# Designing a minibinder for a DUF985 domain-containing protein

The target is a DUF985 domain-containing protein from Salinivirgaceae.

Target sequence: MKTEEQQIIENLNLKPHPEGGFFRETYRTPIFVAGKNLPESFGGRRNLSTSILFFLPAGNFSAFHRLRQDEVWYFHHGKGPVLHCIYPDNTYKKITLGPGIEHNQYPQFEIPANTLFAAQTIQNYALVGCLATPGFDFADLDMPPAAQLIKEFPDHQQIIKTLTRT

Starting binder: MAKALRRDLKNMFNILETLLARLAKSKDPKERKKIIAQILVYLDAILDYIERNAKRDRDDDDDDDDDERDREERERYYRRRRRRR

A model of the two together, with the target as the first chain:
Amino acid sequence: MKTEEQQIIENLNLKPHPEGGFFRETYRTPIFVAGKNLPESFGGRRNLSTSILFFLPAGNFSAFHRLRQDEVWYFHHGKGPVLHCIYPDNTYKKITLGPGIEHNQYPQFEIPANTLFAAQTIQNYALVGCLATPGFDFADLDMPPAAQLIKEFPDHQQIIKTLTRT
Amino acid sequence: MAKALRRDLKNMFNILETLLARLAKSKDPKERKKIIAQILVYLDAILDYIERNAKRDRDDDDDDDDDERDREERERYYRRRRRRR
């Protein structure tokens, strides 16, 4: 008998993500932004935007990483994942993505470019949508080891150790 | 442009090496299968990146050719959608 998590992964044709969890790209616009119109770090053109489905089984996490893109997360199903953001100015923000607005949950949440960010589930799975603008490319993913991140953000050492795999 | 390409490839191979190290340390068959799937996803991304950028490595880092292709793809996209203002 298949679990609900297994049914979701199979029915949505999701694949394991290198950061953790499961994903599938569902949208990639054929409109491109030329590299000269993007920050130099991109090193070339990108699609205008992409979107994925992203699934975190219960007790899982997406490890701390950063992207060259802005990203917006949208709650879809399950129980809200906890998002952890460490901003370049050393500010830390922790939020729960979900439909319970009266309980201070966010139905969607923006993660600006170059923000160090992780997501986790505790007792329940979560299904979300993730929009990236400009469009996602694995070349834009930075997932440093814990030791490097702790040097960069020593005040946040505990959460970094918890939500990294190195 | 060539510097960005080498930087990106170095970073991508470093991440791949991290995944390989995790696989080498893992003994649980279910975990190993998941790590292998993660490696395959990332390896496919590296190969795609190399292929895309091999076409640009012929000393043509000028974005003018990319602008022309982008315009053609946008025109094709909106022609299918056909909107008038």
């Amino acid at each position: 008998m298949k679990t609900e998590e297994q049914q979701i992964i199979e029915n949505l044709n999701l694949k394991p993500h290198p950061e953790g969890g499961f994903f599938r790209e569902t949208y990639r616009t054929p409109i491109f932004v030329a590299g000269k119109n993007l920050p130099e770090s991109f090193g070339g053109r990108r699609n205008l935007s992409t979107s994925i489905l992203f699934f975190l089984p219960a007790g899982n996490f997406s490890a701390f990483h950063r992207l060259r893109q802005d990203e917006v997360w949208y709650f879809h199903h399950g129980k809200g994942p906890v998002l952890h953001c460490i901003y370049p100015d050393n500010t830390y923000k922790k939020i729960t993505l979900g439909p319970g607005i009266e309980h201070n949950q966010y139905p969607q949440f923006e993660i600006p470019a170059n923000t160090l960010f992780a997501a986790q589930t505790i007792q329940n799975y979560a299904l979300v949508g993730c929009l990236a603008t400009p469009g996602f490319d694995f070349a834009d993913l930075d997932m440093p080891p814990a030791a490097q991140l702790i040097k960069e953000f020593p005040d946040h050492q505990q959460i970094i150790k918890t939500l990294t795999r190195t | 442009m060539a510097k960005a390409l080498r930087r990106d490839l170095k970073n991508m191979f470093n991440i791949l090496e991290t995944l390989l190290a995790r696989l080498a340390k893992s003994k649980d068959p279910k975990e190993r299968k998941k790590i292998i799937a993660q490696i395959l996803v990332y390896l496919d991304a590296i190969l795609d990146y190399i292929e895309r950028n091999a076409k640009r490595d012929r000393d043509d880092d000028d974005d003018d050719d990319d602008d022309e292709r982008d315009r053609e793809e946008r025109e094709r996209y909106y022609r299918r959608r056909r909107r008038r203002r």

All structures and effects here come from computational prediction and may not match real binding.

## Helix 3 and the contacts near target P16

Problem: What does the replacement E73->A do in the binder's helix 3?

Solution: Predicted binding is unchanged, so the starting binder remains the parent sequence. E73 only grazes target F32, and alanine only grazes target P30, leaving little to gain or lose.

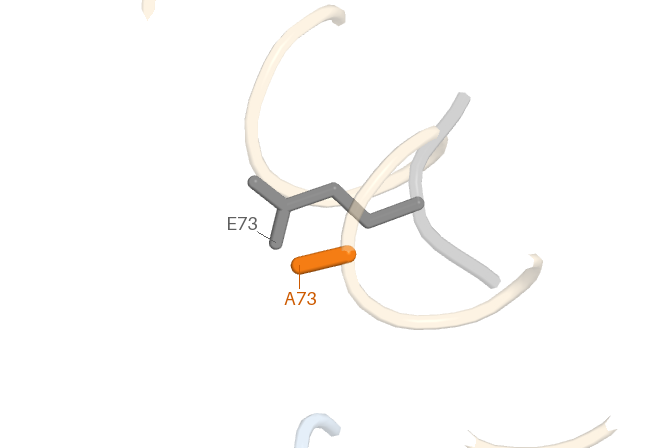
E73->A, with the old binder laid onto the new pose and no target residue near enough to draw (in close-ups, old side chains are gray, new ones orange and target residues blue). Here and below, any dashes link polar atoms that lie close in one sampled model; a bond that most other predictions lack is treated as absent in the text.

Problem: How does R22->F + V41->I, in helices 1 and 2, fare?

Solution: The pair is predicted to impair binding and is dropped. Phenylalanine removes a charge clash with target R165 but finds no steady contact. Isoleucine keeps target F138 while trading valine's contacts with P18 and F23 for P16. Either replacement could be responsible.

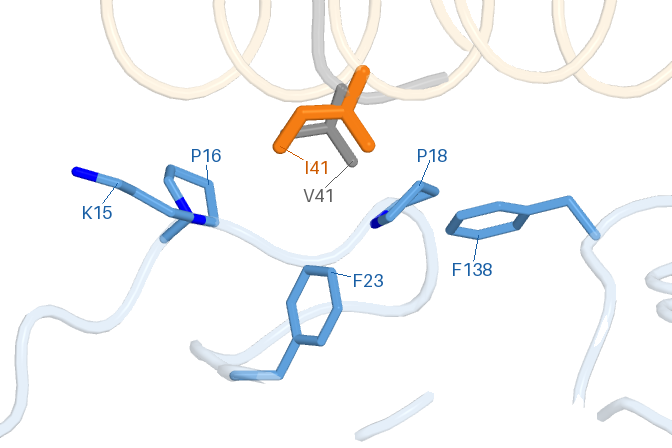
V41->I with target K15, P16, P18, F23 and F138.

Problem: What follows from A37->G in helix 2?

Solution: Predicted affinity is higher, and this design becomes the parent sequence. Alanine rests against target P16, which glycine hardly reaches, while binder K34 gains contact with target F22. Removing the methyl group may let the helix settle more favorably, despite glycine's usual cost to helix stability.

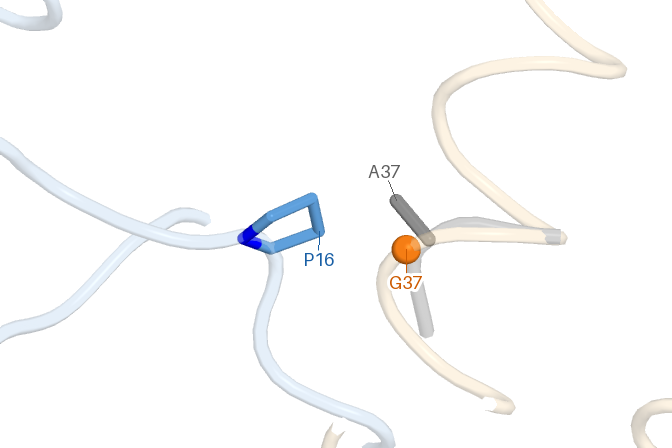
A37->G with target P16.

## Around target R45, R68 and I31

Problem: Does E73->D, in helix 3, change anything?

Solution: Predicted binding holds level, and E73 stays. In the current parent sequence, glutamate lies against target F32 and forms a salt bridge with R45. The shorter aspartate keeps only the F32 contact, suggesting that the bridge is dispensable.

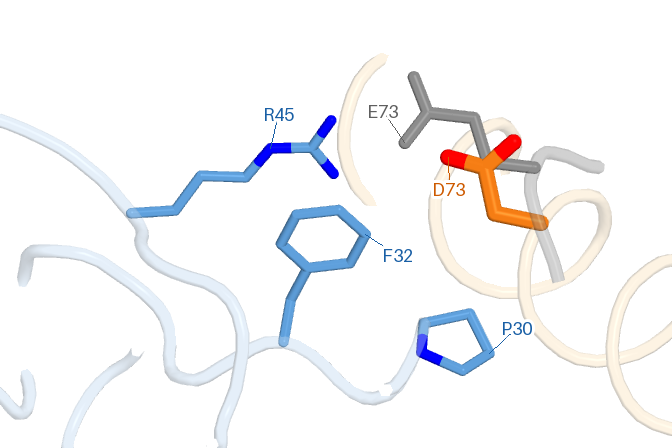
E73->D with target P30, F32 and R45.

Problem: What is the effect of D8->T in helix 1?

Solution: Predicted affinity is about the same, so D8 stays. Threonine gives up the salt bridge to target R68, and binder R7 loses its hydrogen bond to the backbone of target S41. Packing against target A139 survives, perhaps through threonine's methyl group.

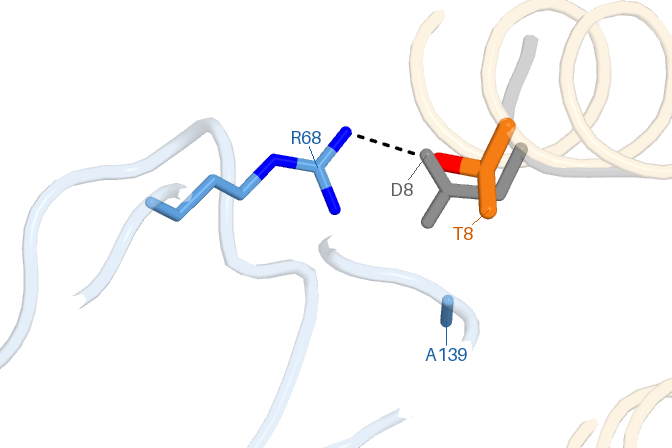
D8->T with target R68 and A139.

Problem: What happens with the charge reversal R74->E in helix 3?

Solution: Predicted binding is unchanged, and the parent sequence stands. Arginine lies against target P30 and I31, whereas glutamate just brushes F32. Binder Y77 also leaves target P30, so this patch appears to contribute little.

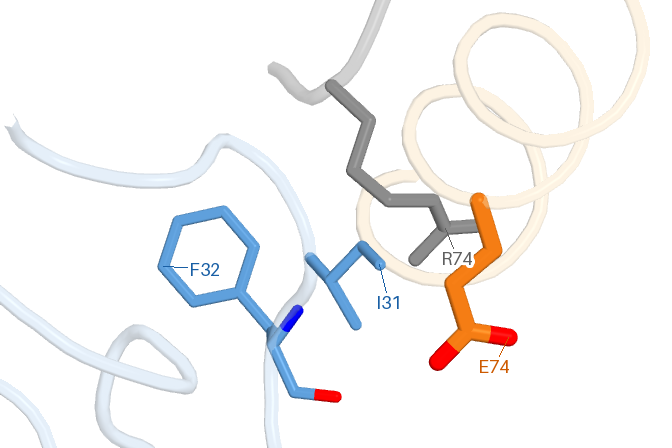
R74->E with target I31 and F32, the old binder laid onto the new pose.

## The face of helix 1

Problem: How does N11->L compare with the parent sequence?

Solution: It is expected to be a weaker binder and is set aside. Asparagine hydrogen-bonds to the backbone of target L141. Leucine's side chain cannot do that, and it only skims target R68 and D142. Binder I15 gains contact with target L141, apparently too little to compensate.

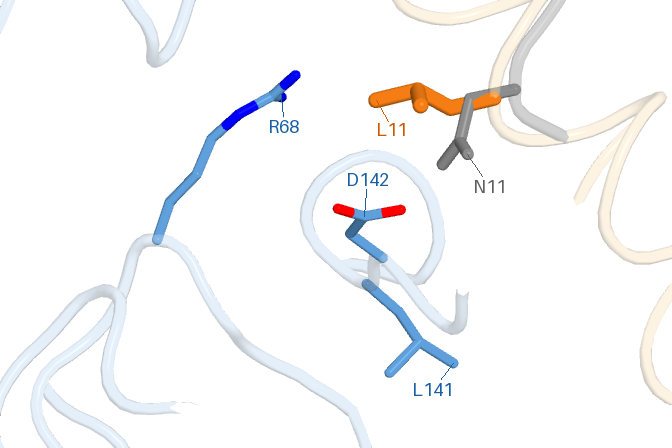
N11->L with target R68, L141 and D142.

Problem: What does L19->Y do further along this helix?

Solution: Predicted binding is reduced, so L19 stays. Leucine scarcely meets target P18, while tyrosine packs against P18 and M143 and hydrogen-bonds to the P18 backbone. Those gains do not explain the result. The larger ring may shift the binder, since its K34 and D63 lose contact with target F22 and K36, respectively.

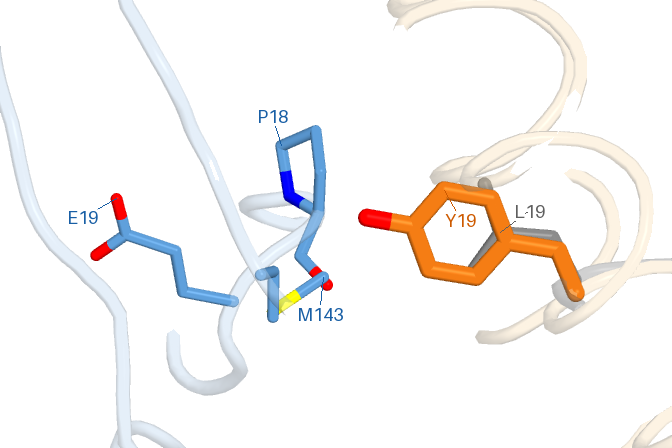
L19->Y with target P18, E19 and M143.

Problem: What comes of N14->Y + R22->Q, both in helix 1?

Solution: Together they are predicted to improve binding, and both enter the parent sequence. Asparagine has no stable partner, but tyrosine reaches target P145, and aromatic rings pair well with proline. Glutamine keeps arginine's packing against target R165 without the like-charge repulsion. Binder L19 also settles onto target P18. Neither replacement is tested alone, so their shares are unknown.

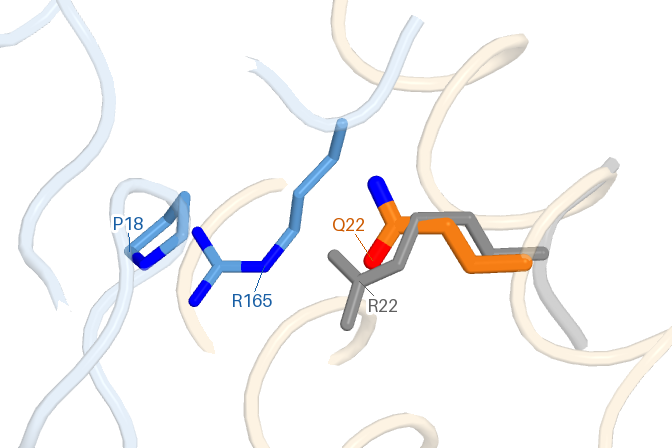
R22->Q with target P18 and R165.

## Helices 2 and 3, near target R45, F138 and F22

Problem: How much does D70->T matter in helix 3?

Solution: Predicted affinity stays level, and D70 is retained. Aspartate packs against target F32 and R45 and forms a salt bridge with the latter, while threonine has no lasting contact. Binder R69 no longer sits near the like-charged target R45, which may offset the loss.

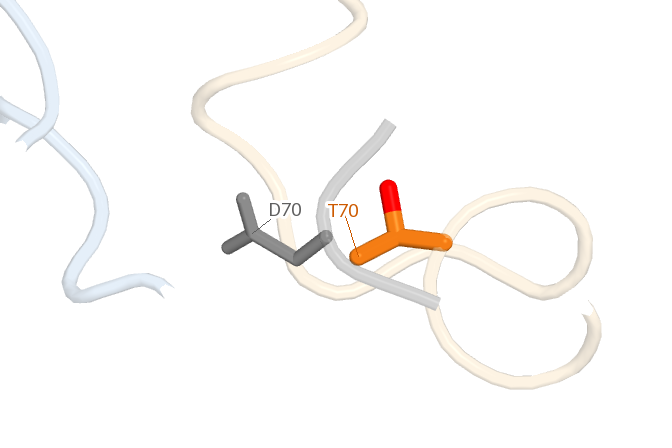
D70->T, with the old binder laid onto the new pose and no target residue near enough to draw.

Problem: What results from Y42->R + R74->P, in helices 2 and 3?

Solution: This design is expected to be a much weaker binder and is discarded. It cannot be placed reliably on the target, so its contacts are unknown. Arginine puts a charge where tyrosine covers the nonpolar target P18 and F138. Proline replaces a contact with target P30 and may disrupt helix 3. Glutamate's tolerance at position 74 does not clear proline, so either replacement or both could be at fault.

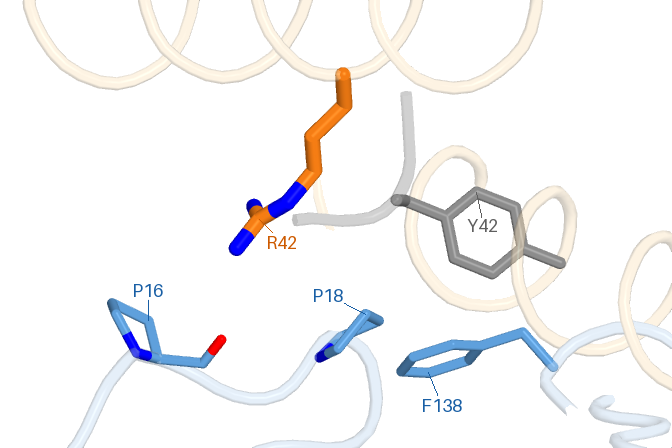
Y42->R with target P16, P18 and F138, the variant laid onto the earlier design's pose.

Problem: What does K34->V do in helix 2?

Solution: Predicted binding is improved, and V34 joins the parent sequence. Lysine touches target P16 and F22, while valine touches only F22. A compact, uncharged side chain probably suits that aromatic ring better than a long, charged one.

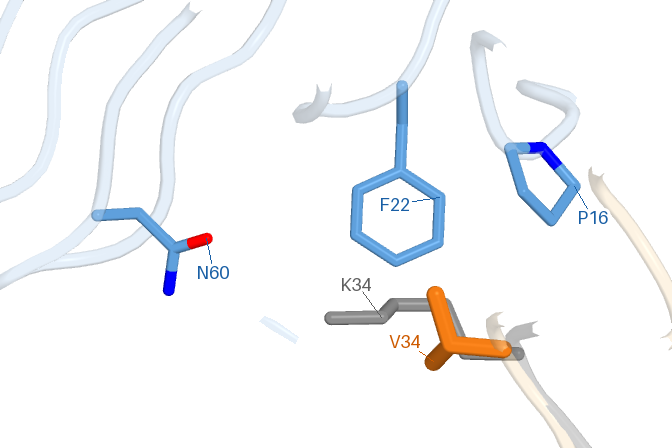
K34->V with target P16, F22 and N60.

## Near target A139 and M143

Problem: How does Y49->M fare in helix 2?

Solution: Predicted affinity is lower, so Y49 stays. Both side chains pack against target A139, and the local contacts offer no clear explanation. Binder L19 loses target P18, hinting that the rigid ring helps hold the overall pose.

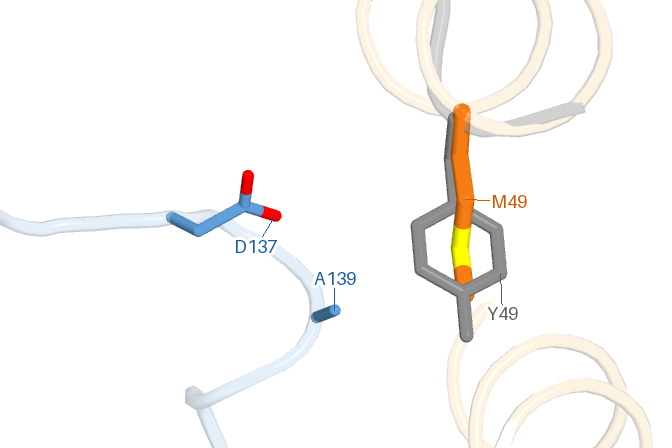
Y49->M with target D137 and A139.

Problem: What is the effect of T18->M in helix 1?

Solution: Predicted binding is unchanged, and T18 remains. Threonine rests on target T166, while the longer methionine reaches target M143 instead, apparently an even exchange.

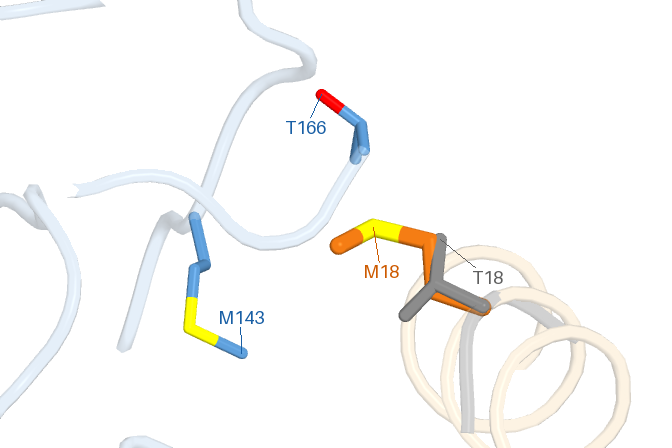
T18->M with target M143 and T166.

Problem: What happens with D8->S in helix 1?

Solution: This replacement is predicted to impair binding and is not kept. Serine swaps the salt bridge to target R68 for a hydrogen bond and loses contact with A139. Binder R7 again loses its bond to target S41. The tolerated threonine, tried in an earlier parent sequence, also lacks that bond and the bridge but keeps A139, so packing there is the likelier difference.

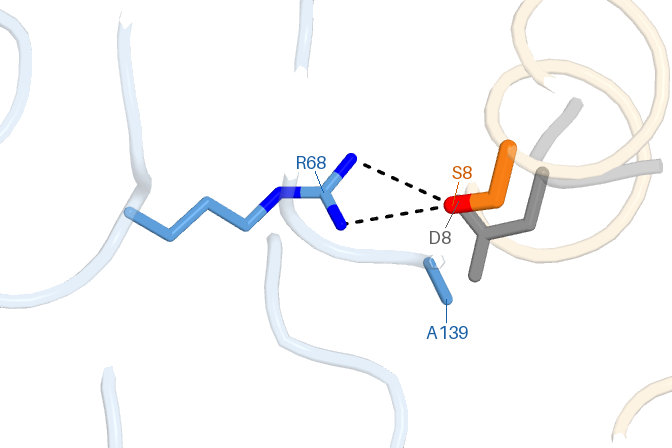
D8->S with target R68 and A139.

## What the target wants

The best design carries N14->Y + R22->Q + K34->V + A37->G. Its predicted affinity is far higher than the starting binder's, and its interface is modelled with confidence.

Final binder: MAKALRRDLKNMFYILETLLAQLAKSKDPKERKVIIGQILVYLDAILDYIERNAKRDRDDDDDDDDDERDREERERYYRRRRRRR

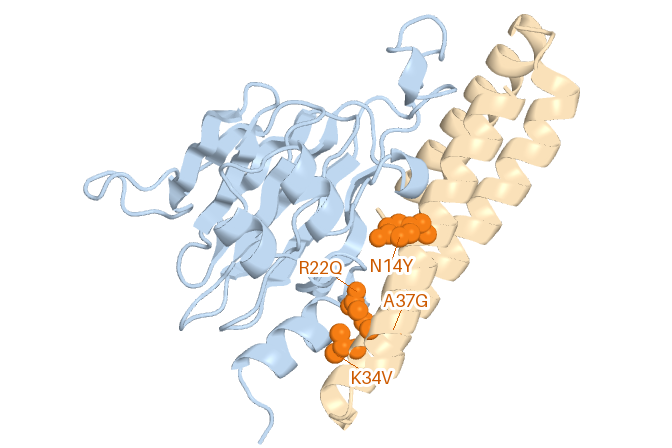
The final complex, with the target pale blue, the binder pale orange and side chains that differ from the start as orange spheres.

The predictions favor a nonpolar center built from helices 1 and 2. Binder M12, V41, Y42 and A45 cover target F138, while binder L19, Q38 and Y42 meet target P18, and Q38 hydrogen-bonds to the backbone of target H17. Of these, M12, Q38 and A45 are never varied, and V41 and Y42 change only in paired replacements.

Around that center, the predictions favor a compact nonpolar residue at binder position 34, glycine at 37 and tyrosine at 49. Position 11 suits a hydrogen-bonding side chain, and position 8 needs one that reaches target A139. An aromatic residue at 14 and a neutral polar one at 22 are favored as a pair. Position 18 is permissive, as are 70, 73 and 74 in helix 3 for the single replacements tried.

The predictions argue against serine at 8, leucine at 11, tyrosine at 19, methionine at 49, R22->F + V41->I and especially Y42->R + R74->P.